The binder covers a largely hydrophobic stretch of strands, along with a neighboring helix and loops, on a Nudix hydrolase domain-containing protein from an Acidiferrobacteraceae bacterium. Aromatic and aliphatic side chains make up much of this surface, which also includes several acidic residues.

Target sequence: MPTPTKIAVVVILESPGYWLMLKRSHPPNQGLYTPVGGKIENGESPHAAAIREVQEEAGLQIEVAHYCGLLVDSSPTDYNWICFVYRASVDYFAPPDCNEGTLTWVPIESLATLPTPVTDPYLYPRVLSGQPFFLNALYSKENDLIELTEEISDTRLFPE

Starting design, a 64-residue minibinder: MKEYEKVYLAAAIEHVNLMLGLKPMTDEEYKKYVLEDPEKGVKYVEEQFKKNGLTEKLKRLFGR

Predicted structure:
């Protein structure tokens, strides 16, 4: 039976030429790189959750994160998410220890080579360009990507 | 309004605010316009789509 959809945020922290990425130590996406983030708490706005997660995972207090778009993941398994995507520009800081995994500043030109969730190669160029997005990803029971659609433009990104 | 629909309303408001160069919703605005009285949130989104000529596609995705 599918689990309830989880509501989350991710926050792309950017210093000049670099994104702060988390190599995840736990499921889901264990061993893959993601931005910092987590589930939205009861009564918490998506933006407040973004600010809180940056403080909790990266030890950084920020005042504002900029909304980029929405990623929706749907599957017959437990991989079901609605994720608000934010970005924030910050000064470089040495990444602290993080309970969720290992934080690393990754050169933006190297992002395409990182092991990431399968949707991220479609998501990251849109964040970089500043084009608002609503990505809708459908997965099989084996957790393979079946279809990825950009809903604002009504464009099927996968399969091409 | 169902809980799932409130999540998409929040996304619509964030999208509208992004298009207008406005700050994201505060916790107070989220509570008022999404949680407690989602019809006000819907009205805000519909007003901004109308005022700013947002695409018909966006109206179908997020609005009524």
């Amino acid at each position: 039976m599918p689990t309830p959809t989880k509501i989350a945020v991710v926050v792309i922290l950017e210093s000049p030429g670099y994104w702060l990425m988390l190599k995840r130590s736990h499921p889901p996406n264990q061993g893959l790189y993601t931005p910092v983030g987590g589930k939205i708490e009861n009564g918490e706005s998506p933006h407040a959750a973004a600010i809180r997660e940056v403080q909790e995972e990266a030890g950084l207090q920020i005042e504002v994160a900029h909304y980029c778009g929405l990623l929706v993941d749907s599957s017959p398994t437990d991989y079901n998410w609605i994720c608000f995507v934010y970005r924030a520009s910050v000064d470089y800081f040495a990444p602290p220890d993080c309970n969720e995994g290992t934080l690393t500043w990754v050169p933006i030109e190297s992002l395409a080579t990182l092991p990431t969730p399968v949707t991220d190669p479609y998501l990251y160029p849109r964040v970089l360009s500043g084009q608002p997005f609503f990505l809708n990803a459908l997965y099989s029971k084996e957790n393979d990507l079946i279809e990825l659609t950009e809903e604002i433009s009504d464009t099927r990104l996968f399969p091409e | 309004m169902k809980e799932y629909e409130k999540v998409y309303l929040a996304a619509a408001i964030e999208h509208v605010n992004l298009m207008l160069g406005l700050k994201p919703m505060t916790d107070e605005e989220y509570k008022k316009y999404v949680l407690e009285d989602p019809e006000k949130g819907v009205k805000y989104v519909e007003e901004q789509f109308k005022k700013n000529g947002l695409t018909e596609k966006l109206k179908r995705l997020f609005g009524r």

All structures and binding effects described here are predicted by computation, not measured in a laboratory. At the start, the binder's first helix lies across target Ile7, Tyr67, Leu70, Val72, Ile82 and Phe84. The following loop and second helix meet the target from Gly43 to His47, and the fourth helix reaches target Phe134, Glu151, Ile152 and Asp154. Each step modifies the best design so far and is compared with it.

## Step 1: Val7Leu and Leu35Gln

In the starting binder, Val7 rests against target Ile7, Ile82 and Phe84, and Leu35 against target Gly43. Combining Val7Leu with Leu35Gln is computed to be highly unfavorable, and neither is kept. Leu7 retains only target Ile7, while Gln35 grazes Gly43. Leucine may be too long for the space valine occupies, although the two changes cannot be separated.

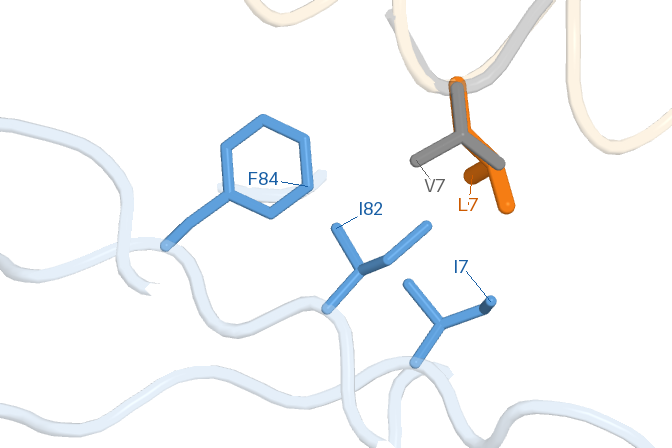
Binder Val7Leu beside target Ile7, Ile82 and Phe84, with the old side chain gray, the new one orange and target residues blue. Dashes in these pictures mark polar contacts in a single prediction; the description keeps to bonds found in a majority of the models.

## Step 2: Tyr4Gln and Glu14Arg

Tyr4Gln replaces a binder residue with no lasting target contact, and Glu14Arg replaces one that touches target Tyr67 and hydrogen-bonds to Tyr86. The result is expected to be a much weaker binder and is dropped. No reliable bound arrangement emerges, so contacts cannot explain the loss. One possibility is that a long, positively charged arginine fits this site poorly.

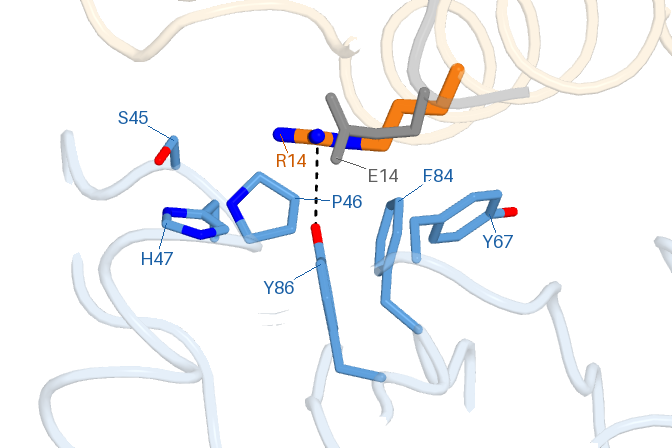
Binder Glu14Arg with target residues including Tyr67, Phe84 and Tyr86.

## Step 3: Tyr8Glu and Leu35Met

The binder's Tyr8 ring lies on target Leu70, Val72 and Ile82, while Leu35 meets target Gly43. Together, Tyr8Glu and Leu35Met are expected to reduce affinity sharply, so the starting design stands. Neither new residue holds a contact with the target. A likely cause is that charged glutamate cannot stand in for an aromatic ring on an aliphatic patch.

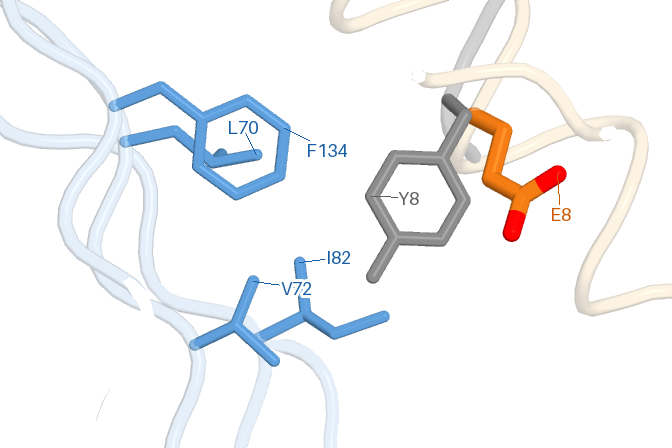
Binder Tyr8Glu near target Leu70, Val72, Ile82 and Phe134.

## Step 4: Met25Phe and Phe62Met

Met25Phe alters a binder loop residue that brushes target Ser45 and His47, and Phe62Met removes a fourth-helix ring that meets target Phe134. The pair is predicted to be harmful and is set aside. Neither replacement engages the target consistently, and binder Lys57 and Leu58 lose their packing against target Asp154 and Ile152, respectively. This suggests that the fourth helix sits less snugly.

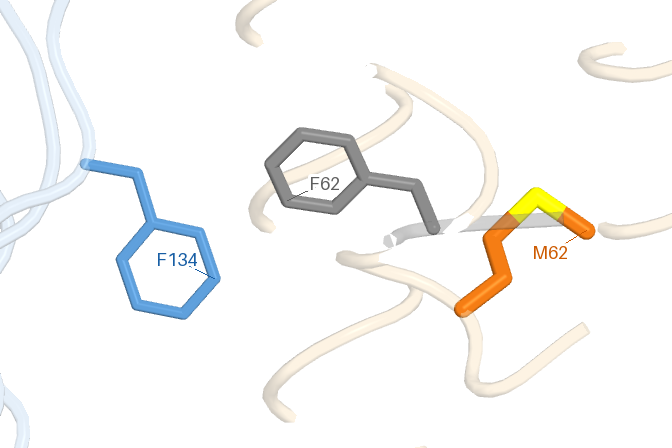
Binder Phe62Met next to target Phe134.

## Step 5: Glu14Phe and Thr26Phe

Phenylalanine replaces both binder Glu14, the partner of target Tyr67 and Tyr86, and binder Thr26, which skims target Ser45. These changes are predicted to be harmless, but bring no gain and are not kept. Phe14 lies against target Pro46, Tyr67 and Phe84, and Phe26 meets target His47, which binder Pro24 releases. New nonpolar contact may offset the lost hydrogen bond.

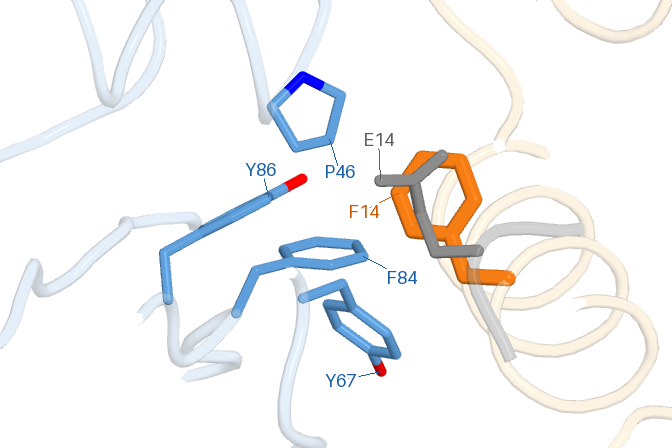
Binder Glu14Phe among target Pro46, Tyr67, Phe84 and Tyr86.

## Step 6: Met25Leu and Leu61Ile

Binder Met25 lightly touches target Ser45 and His47, and binder Leu61 sits against target Phe134 and Glu151. With Met25Leu and Leu61Ile, the design is expected to be a weaker binder and is discarded. Both positions keep their partners, so the contacts leave the result unexplained. Isoleucine branches close to the backbone and may suit the helix less well than leucine.

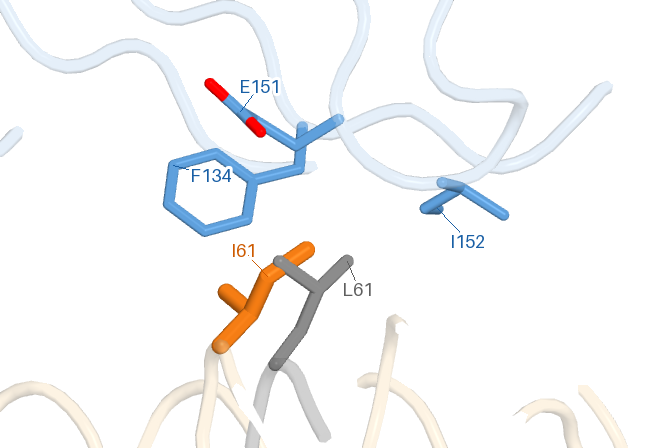
Binder Leu61Ile beside target Phe134, Glu151 and Ile152.

## Step 7: Tyr4Glu and Leu35Asn

Tyr4Glu adds a charge at a binder position without a regular partner, and Leu35Asn makes the residue facing target Gly43 polar. Affinity is expected to stay about the same, and the starting design remains in place. Glu4 now reaches target Ile82, while Asn35 only grazes Gly43. Either the Gly43 contact matters little or the new contact compensates for it.

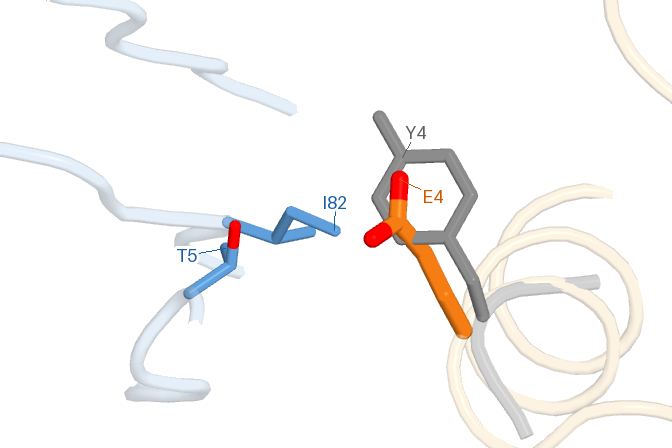
Binder Tyr4Glu near target Thr5 and Ile82.

## Step 8: Val7Ile and Ala11Leu

Val7Ile and Ala11Leu enlarge neighbors on the binder's first helix. Val7 touches target Ile7, Ile82 and Phe84, and Ala11 touches target Leu70 and Phe84. The combination is computed to be strongly unfavorable and is rejected. The binder cannot be placed on the target with confidence, perhaps because the added bulk holds the helix away from the strands.

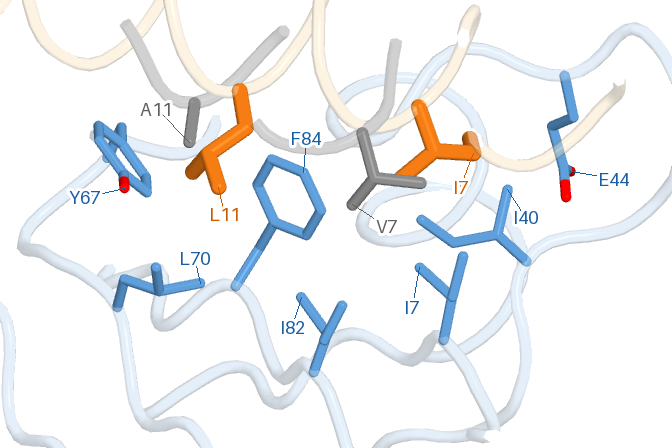
Binder Val7Ile and Ala11Leu with target residues including Ile7, Leu70, Ile82 and Phe84.

## Step 9: Asp27Phe and Lys57Arg

Binder Asp27 hydrogen-bonds to target Ser45, and binder Lys57 forms a salt bridge with target Asp154. Introducing Asp27Phe and Lys57Arg is predicted to be very harmful, and neither goes forward. Phe27 merely brushes target Gly43 and Ser45, whereas Arg57 keeps the salt bridge and adds a hydrogen bond to the backbone of target Glu151. The lost bond to Ser45 is therefore the more plausible cause.

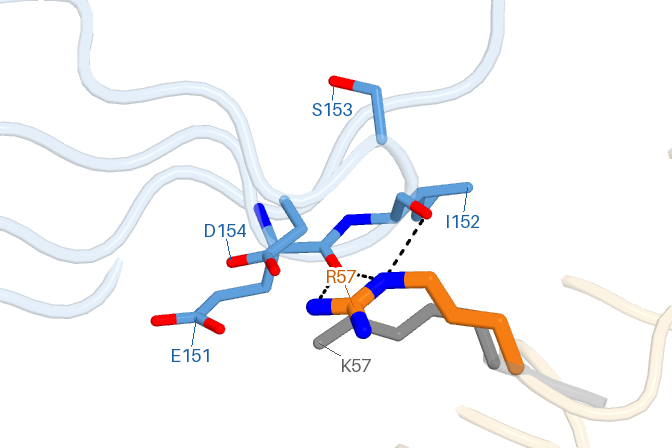
Binder Lys57Arg alongside target Glu151, Ile152, Ser153 and Asp154.

## Step 10: Val7Ala and Met25Ile

Val7Ala shrinks the binder side chain facing target Ile7, Ile82 and Phe84, and Met25Ile alters the loop residue skimming target Ser45 and His47. The pair is expected to enhance affinity, and this becomes the best design so far.

Ala7 keeps valine's partners, while Ile25 lightly touches target Ser45, Pro46 and His47. Elsewhere, binder Ala10 gains contact with target Pro46, and binder Pro24 with target Val64. The small, helix-favoring alanine may let the binder settle closer, consistent with the losses that accompany leucine and isoleucine at position 7. Neither change is tested alone, however.

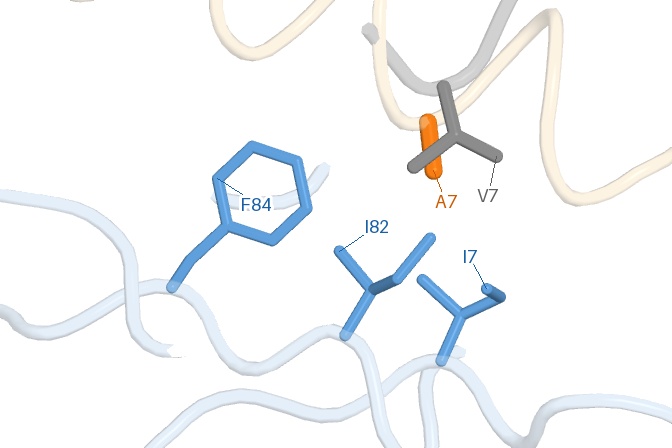
Binder Val7Ala facing target Ile7, Ile82 and Phe84.

## Step 11: Glu14Asp and Leu35Val

Glu14Asp shortens the binder residue that touches target Tyr67 and hydrogen-bonds to Tyr86, and Leu35Val shortens the one on target Gly43. This step is computed to be unfavorable and is not retained. Asp14 keeps only Tyr67, and Val35 has no stable contact. Aspartate probably falls short of Tyr86 without offering phenylalanine's compensating surface. New hydrogen bonds from binder His15 to target Tyr67 and the Phe133 backbone apparently do not make up the difference.

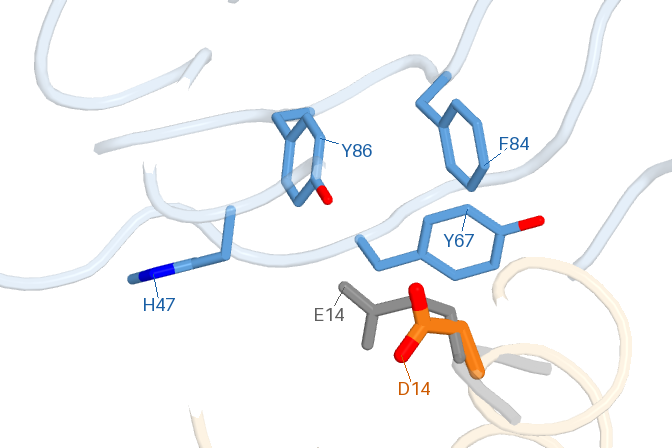
Binder Glu14Asp near target His47, Tyr67, Phe84 and Tyr86.

## Step 12: Ala11Met and Leu61His

Binder Ala11, on target Leu70 and Phe84, becomes methionine, and binder Leu61, on target Phe134 and Glu151, becomes histidine. A far weaker binder is expected, and both changes are dropped. There is no dependable model of the complex from which to read contacts. As in step 8, crowding at position 11 is plausible, though the more polar histidine may contribute.

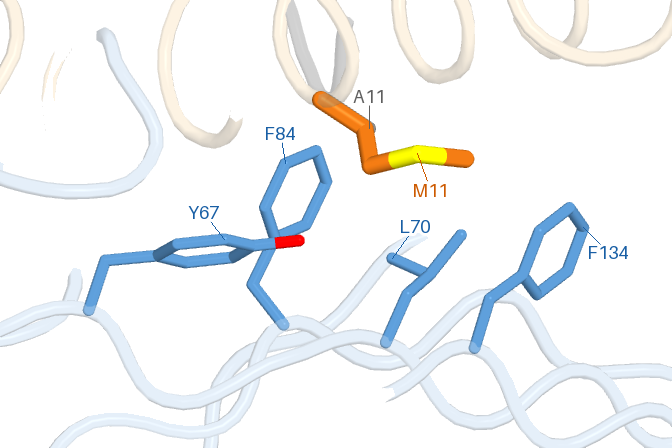
Binder Ala11Met among target Tyr67, Leu70, Phe84 and Phe134.

## Step 13: Pro24Leu and Leu35Ser

Pro24Leu replaces the binder loop proline resting on target His47 and Val64, while Leu35Ser trims the side chain at target Gly43. The changes are expected to reduce affinity greatly and are discarded. Leu24 makes only glancing contact with target His47, Ala65 and Tyr67, and Ser35 has no regular partner. Proline's rigid ring may hold the loop in a shape that matches this surface.

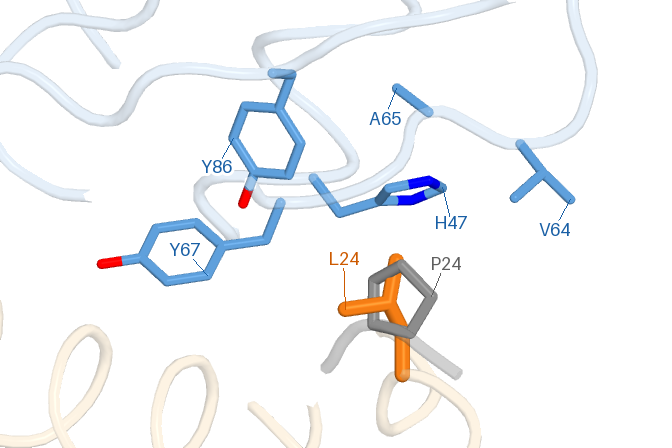
Binder Pro24Leu with target His47, Val64, Ala65, Tyr67 and Tyr86.

## Step 14: Lys57Leu and Phe62Trp

In the binder's fourth helix, Lys57Leu replaces the salt-bridge partner of target Asp154, and Phe62Trp enlarges the ring touching target Phe134. The combination is computed to be favorable, and both changes join the best design so far.

Leu57 lies against target Phe134, Glu151 and Ile152, whereas Trp62 has no persistent target contact. Binder Arg60 gains a salt bridge to target Glu151 and a hydrogen bond to its backbone, although binder Leu18, Leu58 and Leu61 give up some packing. The helix seems to trade its earlier hold for hydrophobic contact through Leu57 and a different charge pair, but the share due to each change is unknown.

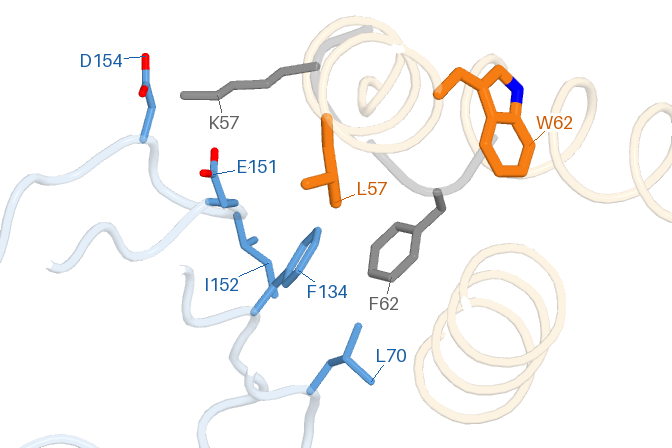
Binder Lys57Leu and Phe62Trp with target Leu70, Phe134, Glu151, Ile152 and Asp154.

## Step 15: His15Thr and Phe49Trp

Binder His15 now touches target Ile152, while Phe49, in the binder's third helix, has no consistent target partner. His15Thr with Phe49Trp is predicted to be severely harmful and is rejected. Thr15 just grazes target Tyr67 and Ile152, Trp49 stays off the interface, and binder Arg64 loses a hydrogen bond to target Asn136. Threonine may fill its site poorly, or tryptophan may disturb the binder's own packing.

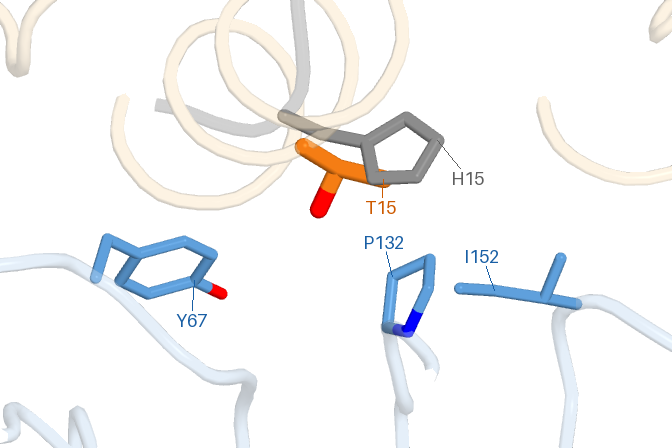
Binder His15Thr near target Tyr67, Pro132 and Ile152.

## Step 16: Lys2Glu and Arg60Lys

Lys2Glu reverses a binder charge that has no fixed target partner, and Arg60Lys alters the residue that bonds to target Glu151 and touches Asp154. The pair is computed to be about neutral and is not adopted. Glu2 remains unengaged. Lys60 preserves the backbone hydrogen bond and forms salt bridges with both acidic residues, suggesting that either positive side chain can serve here.

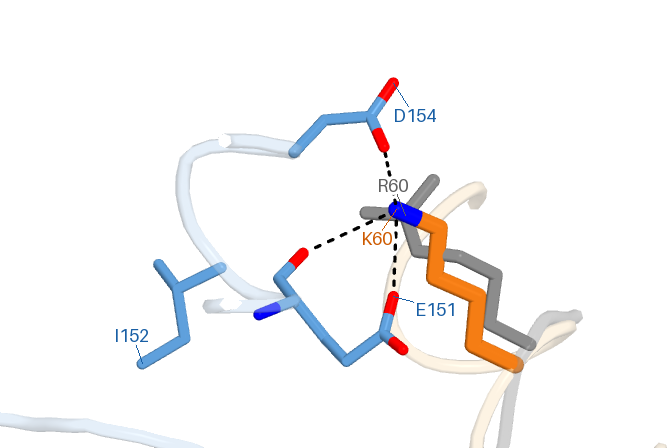
Binder Arg60Lys beside target Glu151, Ile152 and Asp154.

## Step 17: Leu22Lys and Arg60Lys

Arg60Lys, facing target Glu151 and Asp154, is now paired with Leu22Lys at a binder loop position lacking sustained target contact. The changes are predicted to be harmless, and the best design so far is unchanged. Lys22 finds no partner, and Lys60 again bridges both acids. Binder Arg64 loses its bonds to target Asn136 and Glu151, which implies that they are dispensable.

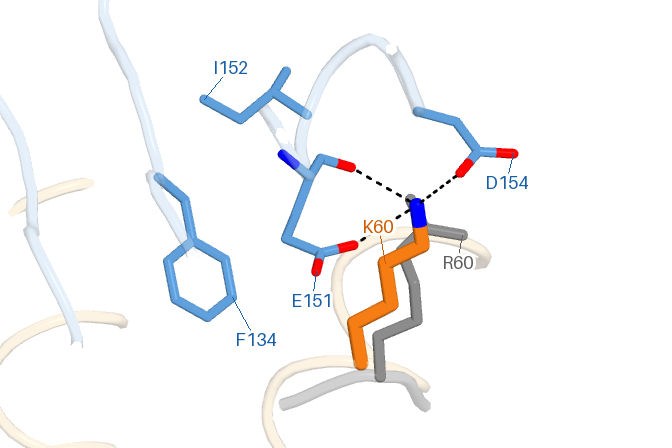
Binder Arg60Lys with target Phe134, Glu151, Ile152 and Asp154.

## Step 18: Ala11Glu and Leu61Glu

Glutamate replaces binder Ala11, which meets target Leu70 and Phe84, and binder Leu61, which meets target Phe134. This design is expected to be a much weaker binder and is set aside. Glu11 hydrogen-bonds to target Tyr67 and touches Leu70, Phe84 and Phe134, while Glu61 stays on Phe134. Burying charges against these nonpolar residues probably costs more than the hydrogen bond returns.

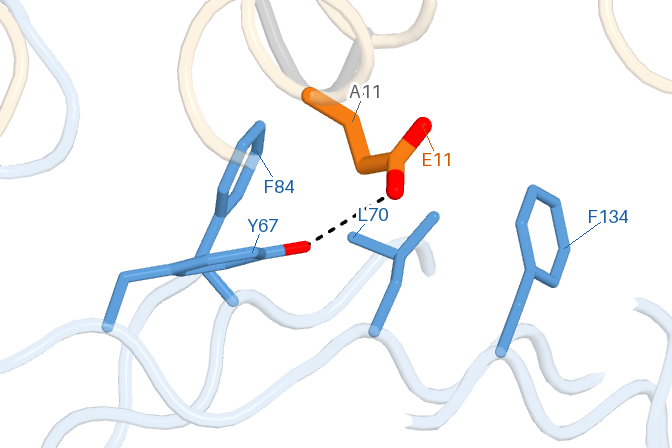
Binder Ala11Glu among target Tyr67, Leu70, Phe84 and Phe134.

## Step 19: Tyr8Phe and Lys32Glu

Tyr8Phe removes the hydroxyl from the binder ring on target Leu70, Val72 and Ile82, and Lys32Glu reverses a second-helix charge with no lasting target contact. Little change in affinity is expected, and neither is carried forward. Phe8 keeps the same partners, and Glu32 gains none. Read alongside step 3, this suggests that the ring matters more than its hydroxyl.

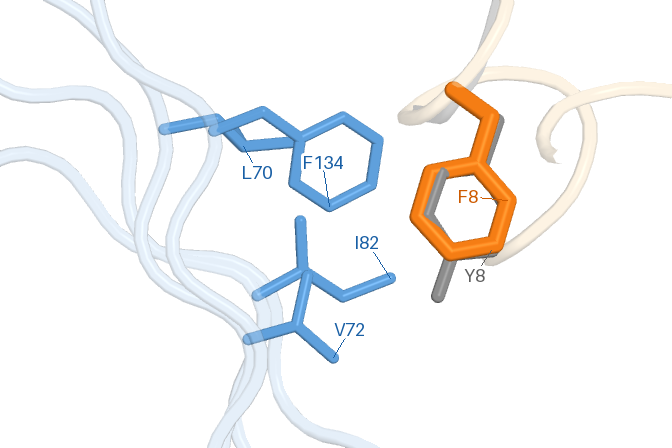
Binder Tyr8Phe near target Leu70, Val72, Ile82 and Phe134.

## The best design and what the target favors

The best design overall comes from step 14 and carries Val7Ala, Met25Ile, Lys57Leu and Phe62Trp. It is expected to be a much stronger binder than the starting design, and its interface is predicted with confidence.

Final sequence: MKEYEKAYLAAAIEHVNLMLGLKPITDEEYKKYVLEDPEKGVKYVEEQFKKNGLTELLKRLWGR

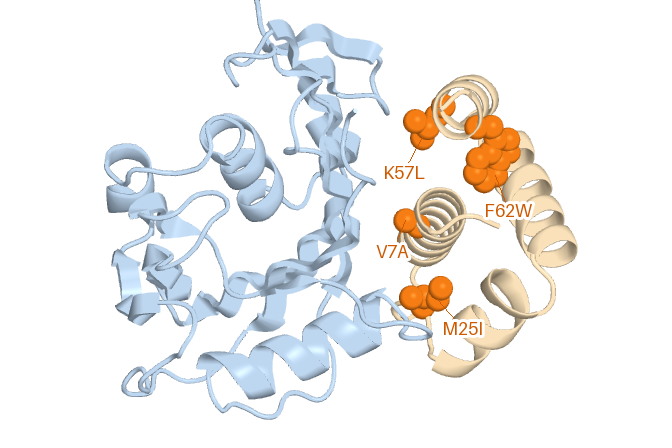
The whole final complex, with the target pale blue, the binder pale orange and side chains that differ from the start as orange spheres.

The predictions favor a first helix that fits closely over target Leu70, Ile82 and Phe84, with alanine at binder positions 7, 10 and 11 and an aromatic ring at position 8. Binder position 14 accepts either a glutamate that reaches target Tyr86 or a phenylalanine that covers nearby rings. They also favor keeping binder His15 at target Ile152, binder Pro24 at target His47 and Val64, and binder Asp27 at target Ser45. In the fourth helix, the preferred arrangement puts leucines at positions 57 and 61 against target Phe134, with arginine or lysine at position 60 facing target Glu151.

Because the changes come in pairs, these preferences for single positions remain inferences. Within that limit, the predictions argue against extra bulk at binder positions 7 and 11, acidic side chains at the hydrophobic contacts made by positions 8, 11 and 61, and aspartate or arginine at position 14.